Target, a DUF4158 domain-containing protein from Enterobacterales: MLALPEDELTLTRMTYFSEQDVALINAYRKSENKMGFAVLLFCLRSIGFIPDINSPHPVSLLKSIASRLNLSDEFWQDYALGRDTTWREHLTELYRYINLRTFTKQIQQDCIGHLIPLATRTDKGILLAEELLDYFQQNCIIISGMEVLDRTCAEAMASGDKQVFTALNTQLTPKHKTALDSLLSSPNNQLTG

Starting antibody Fv: VH: EVQLQESGPGLVQPSQSLSITCTVSGFSLTDYAVHWVRQSPGKGLEWLGVIFSSGTEDYNAAFISRLSISKDNSKSQVFFKMNSLQTNDTAIYFCVRLGYSEEDKTYWGQGTLVTVSA VL: DVLMTQTPLSLPVSLGDQASISCRSSQTDPFVDSDLFLEWYLQKPGQSPKLLIYKASNRDSGVPDRFSGSGSGTDFTLKISRVEAADLGVYYCFQSDPISRTFGGGTKLEIK

Modelled complex:
């Protein structure tokens, strides 16, 4: 689960809903559905994960969203205890509304290509993971879990290392190639969550 | 008691449009999505589209260019319209309310047979 | 674009037998989580289809425990531990993924 900011001011800026968002949320009759739909919309658009309906969410996040919509944050509990069909239908509607893309092999290849320039400049997996999460958010991509991040970053680092080694090998004397072998043995960093 | 009932034309000529009305009772269209599915001898069951309780729609990509779904919440009716019918569109058409619990069970209409024939 | 292939197309059984029905998705992408959206339906003669299993393995309310679903990725299986006359009909798998919603071709469970 991604760590979210706990302070009210930062959460208030993050939980902005447009007039179109509010109109869609308010098309639902029951307050628990308004609250649940709004929480799902935030999670999918701002975080990039399908939220686990049964996992706890930060109370500060729930309060910020509820305050924005003039609702009680306790309606999330009612939503989470509600019917499975409701959140599945809301998830499907939100995929269309925000034009979500599922993480596919082609998208993984695109993500690796996007990361390679940064991967040639750093061996810190956390920097690659942050860039990849930004890429997901900018491109409306949703993933099934953090292992997708770890694997994608590791492949990008391996590809970046190979590019650096190839470029150096074509321009270096044998003595310099020996000195640089340790750079190519740098461990792949993995994101842990 | 939850019920869905389809009402359609029965026979349609090729290239013409199909209109089916799903009349629901026992639940509100403001609380539940309604899905459309058809069943044909050649292809079995096919999911066609959905209208959500909010009024937003989604469609099977193969049908999106010729299918529209709408509703009137106050009349408890969902409207299905498909253009440019061909003989392979001959099928039984269903409206469906999905569910997964004792209080929110899945309900299918009885289906309406639509035959596309010259 | 996803095709769901069911096997067998026809499954003759005697009452009391175990039955097994397979569903394979043409979705080969290892990152798509198909089991979250995989469902099984039974259509009895003269009736509308009825949901049996959702999320690949969860029985719908009122479905007997002799029905069990399993599988993940591209390969899914429905098993009936002891077939009863009420179980005869056509079984369909359905992938209800928000991007792609596709039924399998059906498997007719019938008496030998």
């Amino acid at each position: 689960m991604l760590a979210l900011p706990e302070d009210e001011l930062t959460l208030t800026r993050m939980t902005y809903f447009s007039e179109q968002d509010v109109a869609l949320i308010n098309a639902y009759r029951k307050s628990e559905n308004k609250m649940g739909f709004a929480v799902l919309l935030f999670c999918l658009r701002s975080i990039g994960f399908i939220p686990d309906i049964n996992s706890p969410h930060p109370v500060s996040l729930l309060k910020s969203i509820a305050s924005r919509l003039n609702l009680s944050d306790e309606f999330w509990q009612d939503y989470a205890l509600g019917r499975d069909t409701t959140w599945r239908e809301h998830l499907t509607e939100l995929y269309r509304y925000i034009n979500l893309r599922t993480f596919t092999k082609q998208i993984q290849q695109d993500c690796i290509g996007h990361l390679i320039p940064l991967a040639t400049r750093t061996d810190k997996g956390i920097l690659l993971a942050e860039e990849l999460l930004d890429y997901f958010q900018q491109n409306c991509i949703i993933i099934s879990g953090m292992e997708v991040l770890d694997r994608t970053c590791a492949e990008a680092m391996a590809s970046g290392d190979k590019q650096v080694f190839t470029a150096l090998n074509t321009q270096l004397t044998p003595k310099h190639k020996t000195a640089l072998d340790s750079l190519l043995s740098s461990p792949n960093n993995q994101l842990t969550g | 008691e939850v019920q869905l009932q389809e009402s359609g034309p029965g026979l349609v000529q090729p290239s013409q449009s199909l209109s089916i009305t799903c009349t629901v009772s026992g639940f509100s269209l403001t609380d539940y999505a309604v899905h459309w599915v058809r069943q044909s001898p050649g292809k079995g069951l096919e999911w066609l589209g959905v209208i959500f309780s909010s009024g937003t729609e989604d469609y099977n990509a193969a049908f999106i260019s010729r299918l529209s779904i709408s509703k009137d919440n106050s009349k408890s009716q969902v409207f299905f319209k498909m253009n440019s019918l061909q003989t392979n569109d001959t099928a039984i058409y269903f409206c469906v309310r999905l569910g997964y619990s004792e209080e929110d069970k899945t309900y299918w209409g009885q289906g309406t047979l639509v035959t596309v024939s010259a | 674009d996803v095709l769901m292939t069911q096997t067998p197309l026809s499954l003759p059984v005697s009452l009391g037998d175990q039955a097994s029905i397979s569903c394979r998705s043409s979705q080969t992408d290892p990152f798509v989580d198909s089991d979250l959206f995989l469902e099984w339906y039974l259509q009895k003669p003269g009736q509308s289809p009825k949901l049996l299993i959702y999320k690949a393995s969860n029985r719908d309310s009122g479905v007997p425990d002799r029905f069990s679903g399993s599988g993940s990725g591209t390969d899914f299986t429905l098993k009936i531990s002891r077939v009863e006359a009420a179980d005869l009909g056509v079984y369909y798998c359905f992938q209800s993924d928000p991007i792609s919603r596709t039924f399998g071709g059906g498997t007719k469970l019938e008496i030998k």

Every structure and binding effect here is computed rather than measured.

## Candidate 1

Judged against the starting design, glutamine in place of H:Tyr32 and leucine in place of H:Asp104 confer greatly diminished predicted binding. (H: and L: mark the antibody chains, numbered sequentially; target residues have no prefix.) The original residues, in CDR-H1 and CDR-H3, both rest against Arg83, the aspartate forming a salt bridge. The variant cannot be reliably placed, perhaps because Arg83 loses its aromatic and acidic partners together.

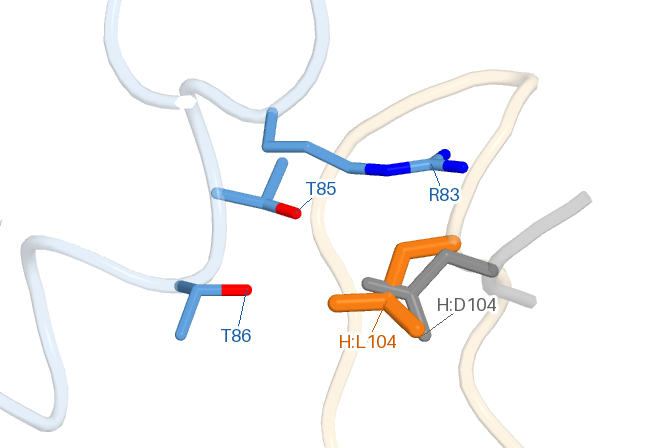
Leucine in place of H:Asp104 near Arg83 and Thr85, with the old side chain gray, the new one orange and target residues blue. Only one of the repeated predictions is pictured each time, with dashes for its possible hydrogen bonds; the discussion ignores those that don't recur across predictions.

## Candidate 2

With threonine in place of H:Glu57, phenylalanine in place of L:Val32 and tyrosine in place of L:Phe37, the variant is predicted to perform better than the starting design. In CDR-L1, light touches become real packing: L:Phe32 meets Ile50 and L:Tyr37 lies against Arg88. That plausibly outweighs the backbone hydrogen bond to Arg96 lost at H:57. This becomes the working design.

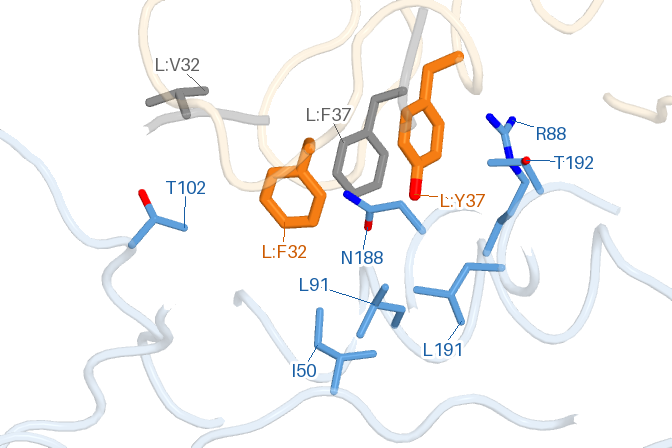
Tyrosine in place of L:Phe37 and phenylalanine in place of L:Val32, with Ile50, Arg88 and Leu91.

## Candidate 3

For predicted binding, glutamate in place of H:Ser53 plus tyrosine in place of L:Asp29 is beneficial. The longer H:Glu53 in CDR-H2 leans on Tyr28, which serine only grazed, although it approaches the similarly charged Glu89. L:Tyr29 makes little contact, like the aspartate before it. The pose shifts and H:His35 gains a hydrogen bond to Glu89, so the benefit may be indirect. Both mutations carry forward.

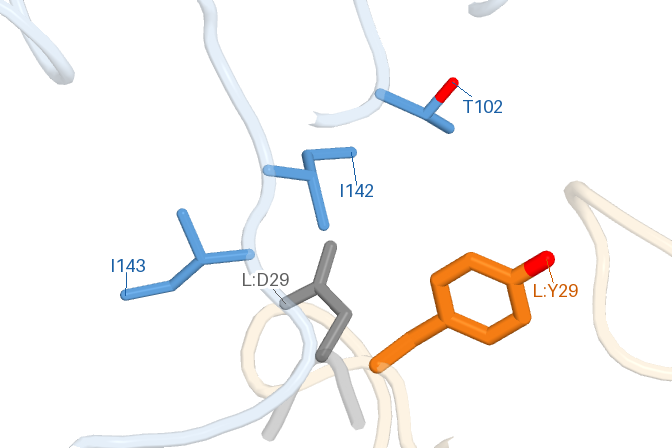
Tyrosine in place of L:Asp29 near Thr102 and Ile142, with the old binder laid onto the new pose.

## Candidate 4

Judged against the working design, leucine in place of H:Gly99, aspartate in place of L:Phe31 and tryptophan in place of L:Tyr37 sharply diminish predicted binding. Locally, things look attractive: the leucine meets Thr85, the tryptophan adds Trp87 and Leu91, and the aspartate pairs with Arg151. But the pose moves, L:31 leaves the hydrophobic Ile50, Leu100 and Ile142, and H:Leu98 loses its backbone bond to Arg83, which may cost more.

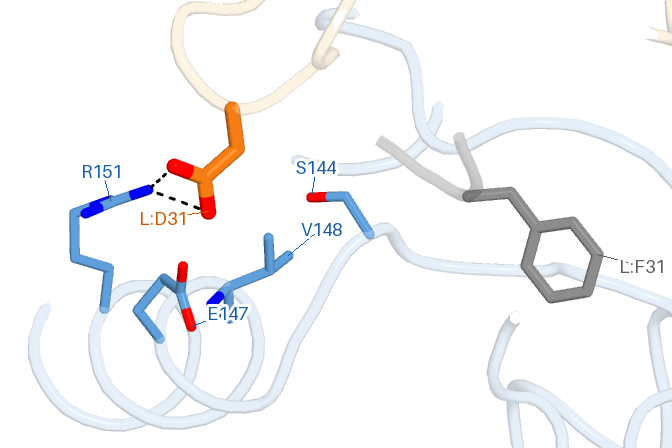
Aspartate in place of L:Phe31 near Val148 and Arg151, with the old binder laid onto the new pose.

## Candidate 5

The variant with glutamate in place of L:Phe31 and valine in place of L:Ile99 is predicted to perform on par with the working design. The glutamate keeps Ile50 and trades Leu100 and Ile142 for the polar Thr102 and Ser144. The valine, in CDR-L3, keeps Tyr95 and adds Thr102. This patch apparently does not require a ring at L:31. Neither mutation is adopted here.

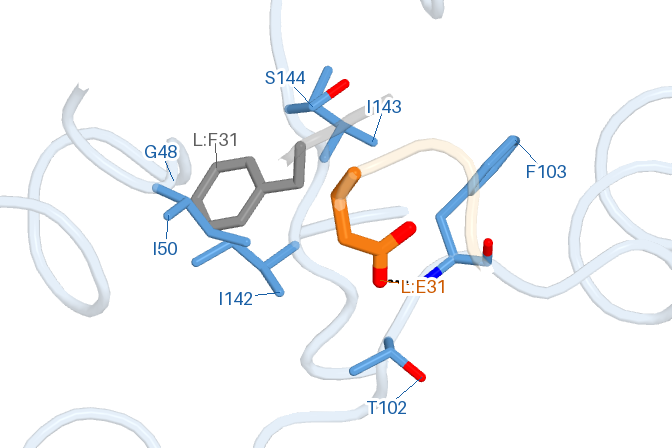
Glutamate in place of L:Phe31, with Ile50, Thr102 and Ser144.

## Candidate 6

As far as predicted binding goes, tyrosine in place of H:Asp104 with methionine in place of L:Ile99 is detrimental. The tyrosine still touches Arg83 but gives up the salt bridge and a hydrogen bond to Thr85. The methionine retains Tyr95 and adds Thr102, making the missing carboxylate the likelier cause.

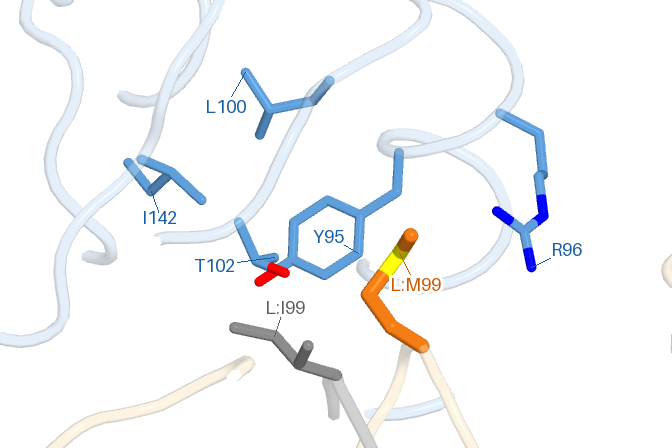
Methionine in place of L:Ile99, with Tyr95 and Thr102.

## Candidate 7

Phenylalanine in place of both H:Tyr32 and H:Tyr100, glutamate in place of H:Asp58 and histidine in place of H:Asp104 confer much weaker predicted binding than the working design. H:32 and H:58 keep their contacts. In CDR-H3, however, removing the H:100 hydroxyl removes a hydrogen bond to Asp84, and histidine reproduces neither the Arg83 salt bridge nor the Thr85 bond. These conservative-looking swaps probably strip away too much polar bonding.

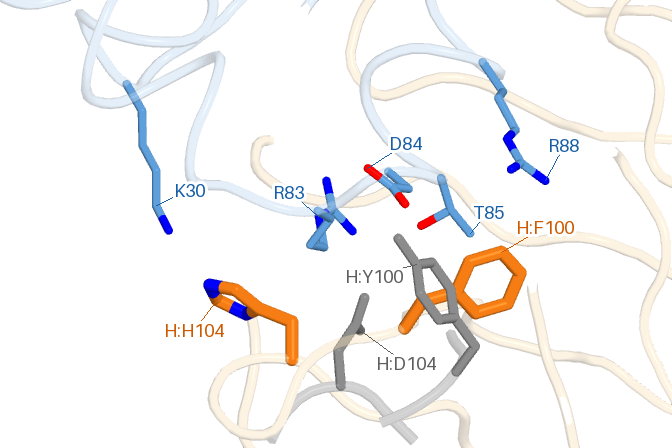
Phenylalanine in place of H:Tyr100 and histidine in place of H:Asp104, with Arg83, Asp84, Thr85 and Arg88.

## Candidate 8

With tyrosine in place of H:Asp58, asparagine in place of H:Asp104, alanine in place of L:Pro30 and serine in place of L:Glu39, the variant is predicted to perform far worse than the working design. The three acids paired with Arg96, Arg83 and Arg88 respectively, and their neutral replacements cannot. Alanine also loosens contact with Ser144. The lost salt bridges are the obvious suspects, though their individual shares are unknown.

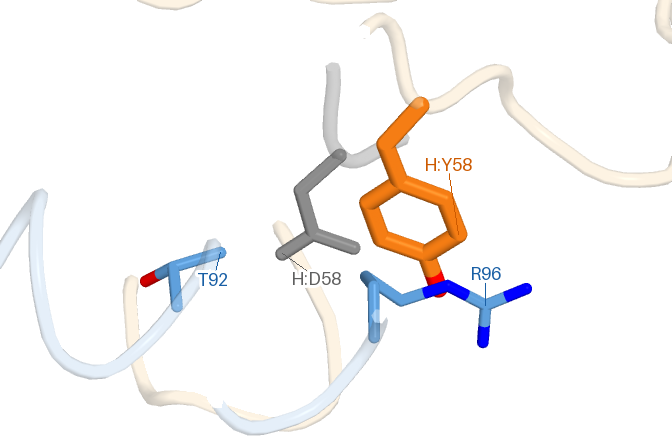
Tyrosine in place of H:Asp58, with Thr92 and Arg96.

## Candidate 9

Glutamate in place of H:Thr57, phenylalanine in place of L:Tyr37 and glycine in place of L:Ser96 are together detrimental to predicted binding. Neither H:57 residue holds a lasting contact here. Phenylalanine only brushes Arg88, where tyrosine sat snugly, and glycine loses serine's hydrogen bond to it. A looser grip on that arginine could explain the decline.

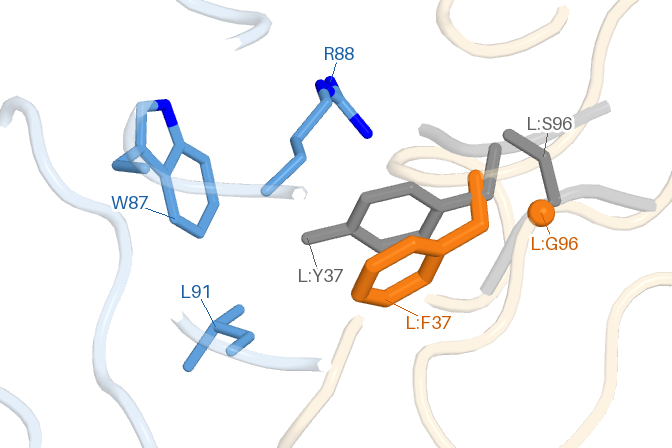
Phenylalanine in place of L:Tyr37 and glycine in place of L:Ser96, with Arg88 and Leu91.

## Candidate 10

Relative to the working design, alanine in place of H:Ser54, phenylalanine in place of H:Asp104, alanine in place of L:Pro98 and leucine in place of L:Ile99 greatly diminish predicted binding. In CDR-L3, the alanine swaps Leu91 for Tyr95 and the leucine adds Thr102. The heavy-chain mutations look costlier: these nonpolar side chains forfeit the H:54 hydrogen bond to Glu93 and the H:104 bonds to Arg83 and Thr85.

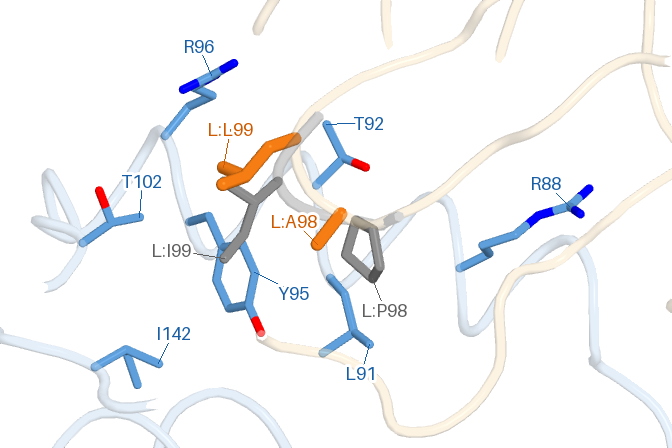
Leucine in place of L:Ile99 and alanine in place of L:Pro98, with Leu91, Thr92, Tyr95 and Thr102.

## Candidate 11

The variant with aspartate in place of H:Ala33 and arginine in place of H:Tyr100 is predicted to fare far worse than the working design. Alanine sat beside Glu89, while tyrosine bonded to Asp84 and lay against Arg88. No reliable pose emerges, so repulsion is only a guess, but each new charge would face one of its own sign.

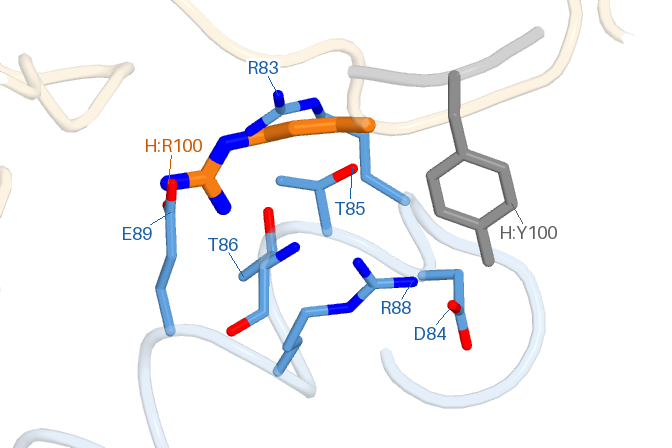
Arginine in place of H:Tyr100 near Asp84 and Arg88, with the variant laid onto the earlier design's pose.

## Candidate 12

For predicted binding, threonine in place of H:Ser54, serine in place of H:Thr56, glutamate in place of L:Phe31 and serine in place of L:Asp35 are jointly beneficial. Both CDR-H2 hydroxyls still bond to Glu93, and H:Thr54, with its extra methyl, reaches Leu24 and Ala27. L:Glu31 leaves Ile50 and Leu100 but hydrogen-bonds to Tyr95 and Thr102. L:35 stays clear of the target.

The same glutamate appeared in a tie in candidate 5, without those bonds, so its value may depend on context. All four mutations join the working design.

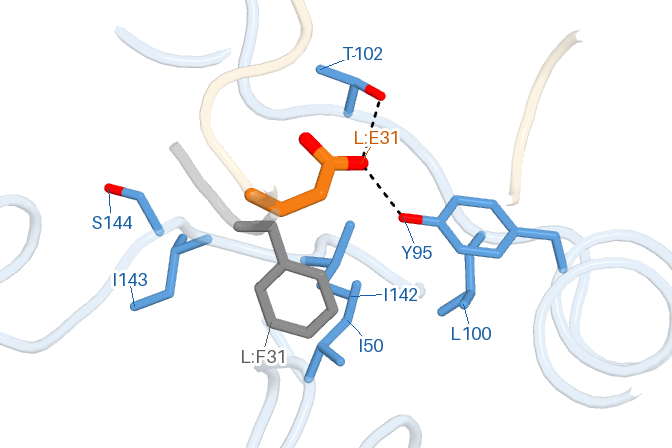
Glutamate in place of L:Phe31, with Tyr95, Thr102 and Ile142.

## Candidate 13

Judged against this working design, asparagine in place of H:Thr54, threonine in place of L:Glu31, glutamine in place of L:Tyr37 and tyrosine in place of L:Ser96 confer much poorer predicted binding. Asparagine keeps the Glu93 bond but loses Leu24. The shorter L:Thr31 misses Tyr95 and Thr102, and glutamine lets go of Arg88. L:Tyr96 reaches Arg88 and Thr92, apparently without compensating.

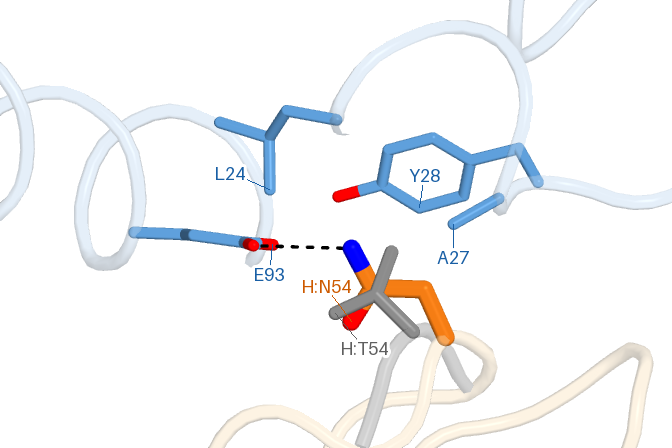
Asparagine in place of H:Thr54, with Leu24, Ala27, Tyr28 and Glu93.

## Candidate 14

With alanine in place of H:Phe52 and arginine in place of H:Leu98, the variant is predicted to perform far below the working design. The CDR-H2 ring covered Glu89, Thr92 and Glu93 along a helix, which a methyl cannot do. Arginine pairs with Glu89, but approaches the positive Arg88 and loses the backbone bond to Arg83. Either mutation could be responsible.

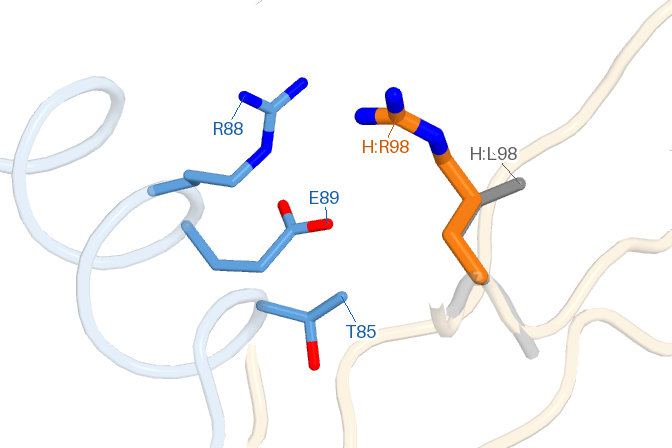
Arginine in place of H:Leu98, with Arg88 and Glu89.

## Candidate 15

Glutamate in place of H:Tyr32, glutamine in place of H:Asp58 and asparagine in place of both L:Pro98 and L:Arg101 are strongly detrimental to predicted binding. The glutamate gains a salt bridge to Arg83 but sits near Glu89, while glutamine loses the bridge to Arg96. Both CDR-L3 positions give up hydrogen bonds to Thr92, so the helix is probably held less firmly.

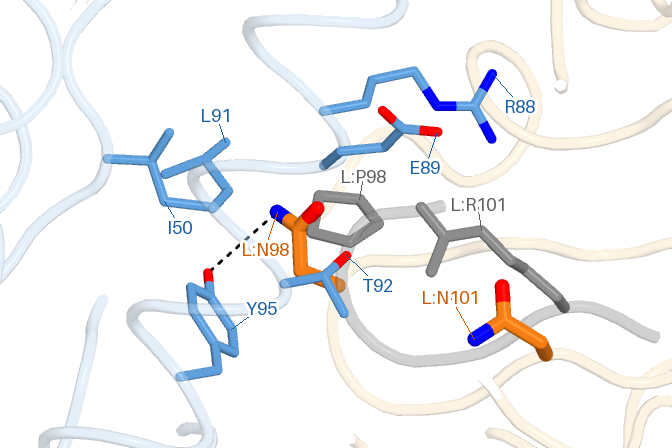
Asparagine in place of L:Pro98 and L:Arg101, with Leu91, Thr92 and Tyr95.

## Candidate 16

Compared with the working design, leucine in place of both H:Gly99 and L:Glu31, plus tryptophan in place of L:Ile99, sharply reduces predicted binding. L:Leu31 cannot hydrogen-bond to Tyr95 or Thr102, and tryptophan adds only Thr102 contact. H:Leu99 merely skims Thr85, as glycine did. As in candidate 4, the neighboring backbone bond to Arg83 disappears, hinting that CDR-H3 needs glycine's small size or flexibility.

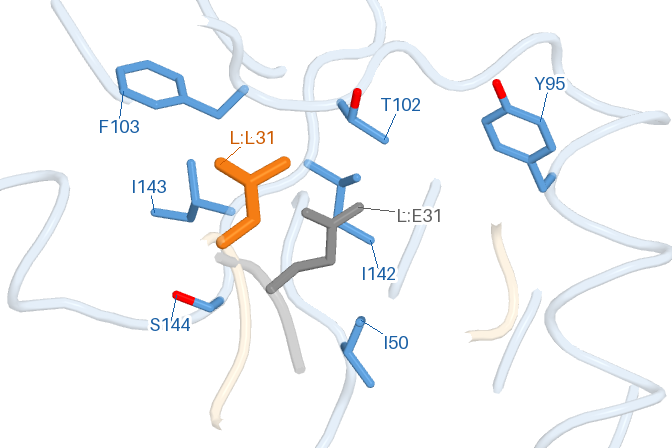
Leucine in place of L:Glu31, with Tyr95, Thr102 and Ile142.

## Candidate 17

The variant with glutamate in place of H:Asp31, valine in place of H:Ser56, tyrosine in place of L:Ser96 and glutamate in place of L:Asp97 is predicted to do far worse than the working design. H:31 keeps its Arg29 salt bridge and L:97 stays peripheral. Valine loses the hydrogen bond to Glu93, tyrosine loses the backbone bond to Arg88, and L:Glu31 releases Tyr95. Those losses plausibly add up.

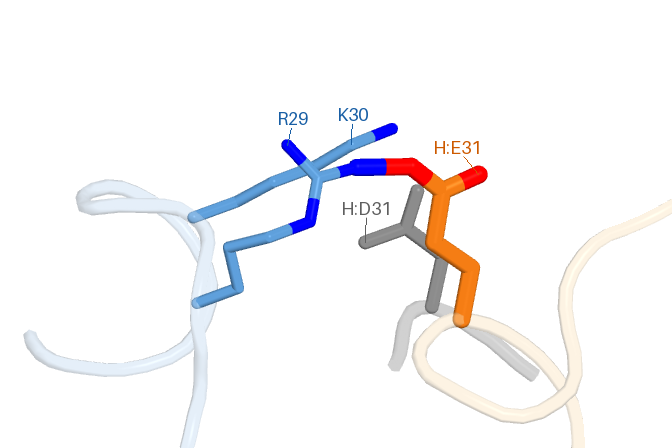
Glutamate in place of H:Asp31, with Arg29 and Lys30.

## What this target wants

The best design is candidate 12, which includes the mutations from candidates 2 and 3. It has a confidently modelled interface and far better predicted binding than the start.

Final sequence: VH: EVQLQESGPGLVQPSQSLSITCTVSGFSLTDYAVHWVRQSPGKGLEWLGVIFETGSTDYNAAFISRLSISKDNSKSQVFFKMNSLQTNDTAIYFCVRLGYSEEDKTYWGQGTLVTVSA VL: DVLMTQTPLSLPVSLGDQASISCRSSQTYPEFDSSLYLEWYLQKPGQSPKLLIYKASNRDSGVPDRFSGSGSGTDFTLKISRVEAADLGVYYCFQSDPISRTFGGGTKLEIK

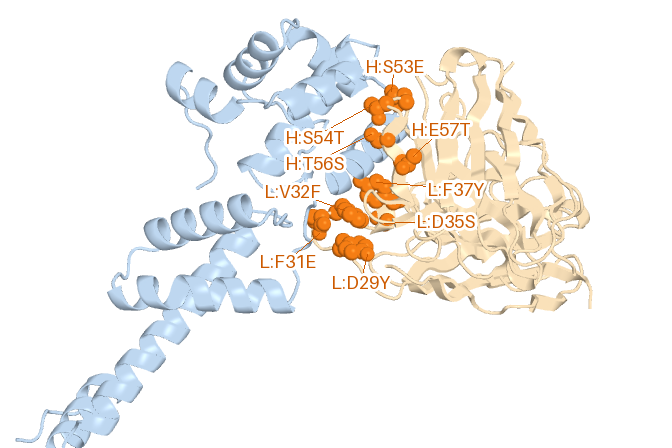
The final complex, with the target pale blue, the binder pale orange and side chains that differ from the start as orange spheres.

Mutations always came in groups, so preferences at single positions are inferences. The predictions favor acids facing the target's arginines: H:Asp104 at Arg83, L:Glu39 at Arg88, H:Asp58 at Arg96 and H:Asp31 at Arg29. H:Asp104 has the most support, since every candidate replacing it fares worse.

They also favor aromatic packing, with H:Phe52 across Glu89, Thr92 and Glu93, H:Tyr32 at Arg83, H:Tyr100 at Asp84, L:Tyr37 at Arg88 and L:Phe32 at Ile50. Glu93 suits small hydroxyl side chains at H:54 and H:56, with threonine at H:54 also reaching Leu24 and Ala27. L:Glu31 supplies hydrogen bonds to Tyr95 and Thr102, while L:Pro98 and L:Arg101 hold Thr92.

The predictions argue against neutralizing those acids, replacing hydrogen-bonding side chains with nonpolar ones, adding bulk at H:Gly99 or L:Ser96, and putting arginine in CDR-H3 beside Arg88.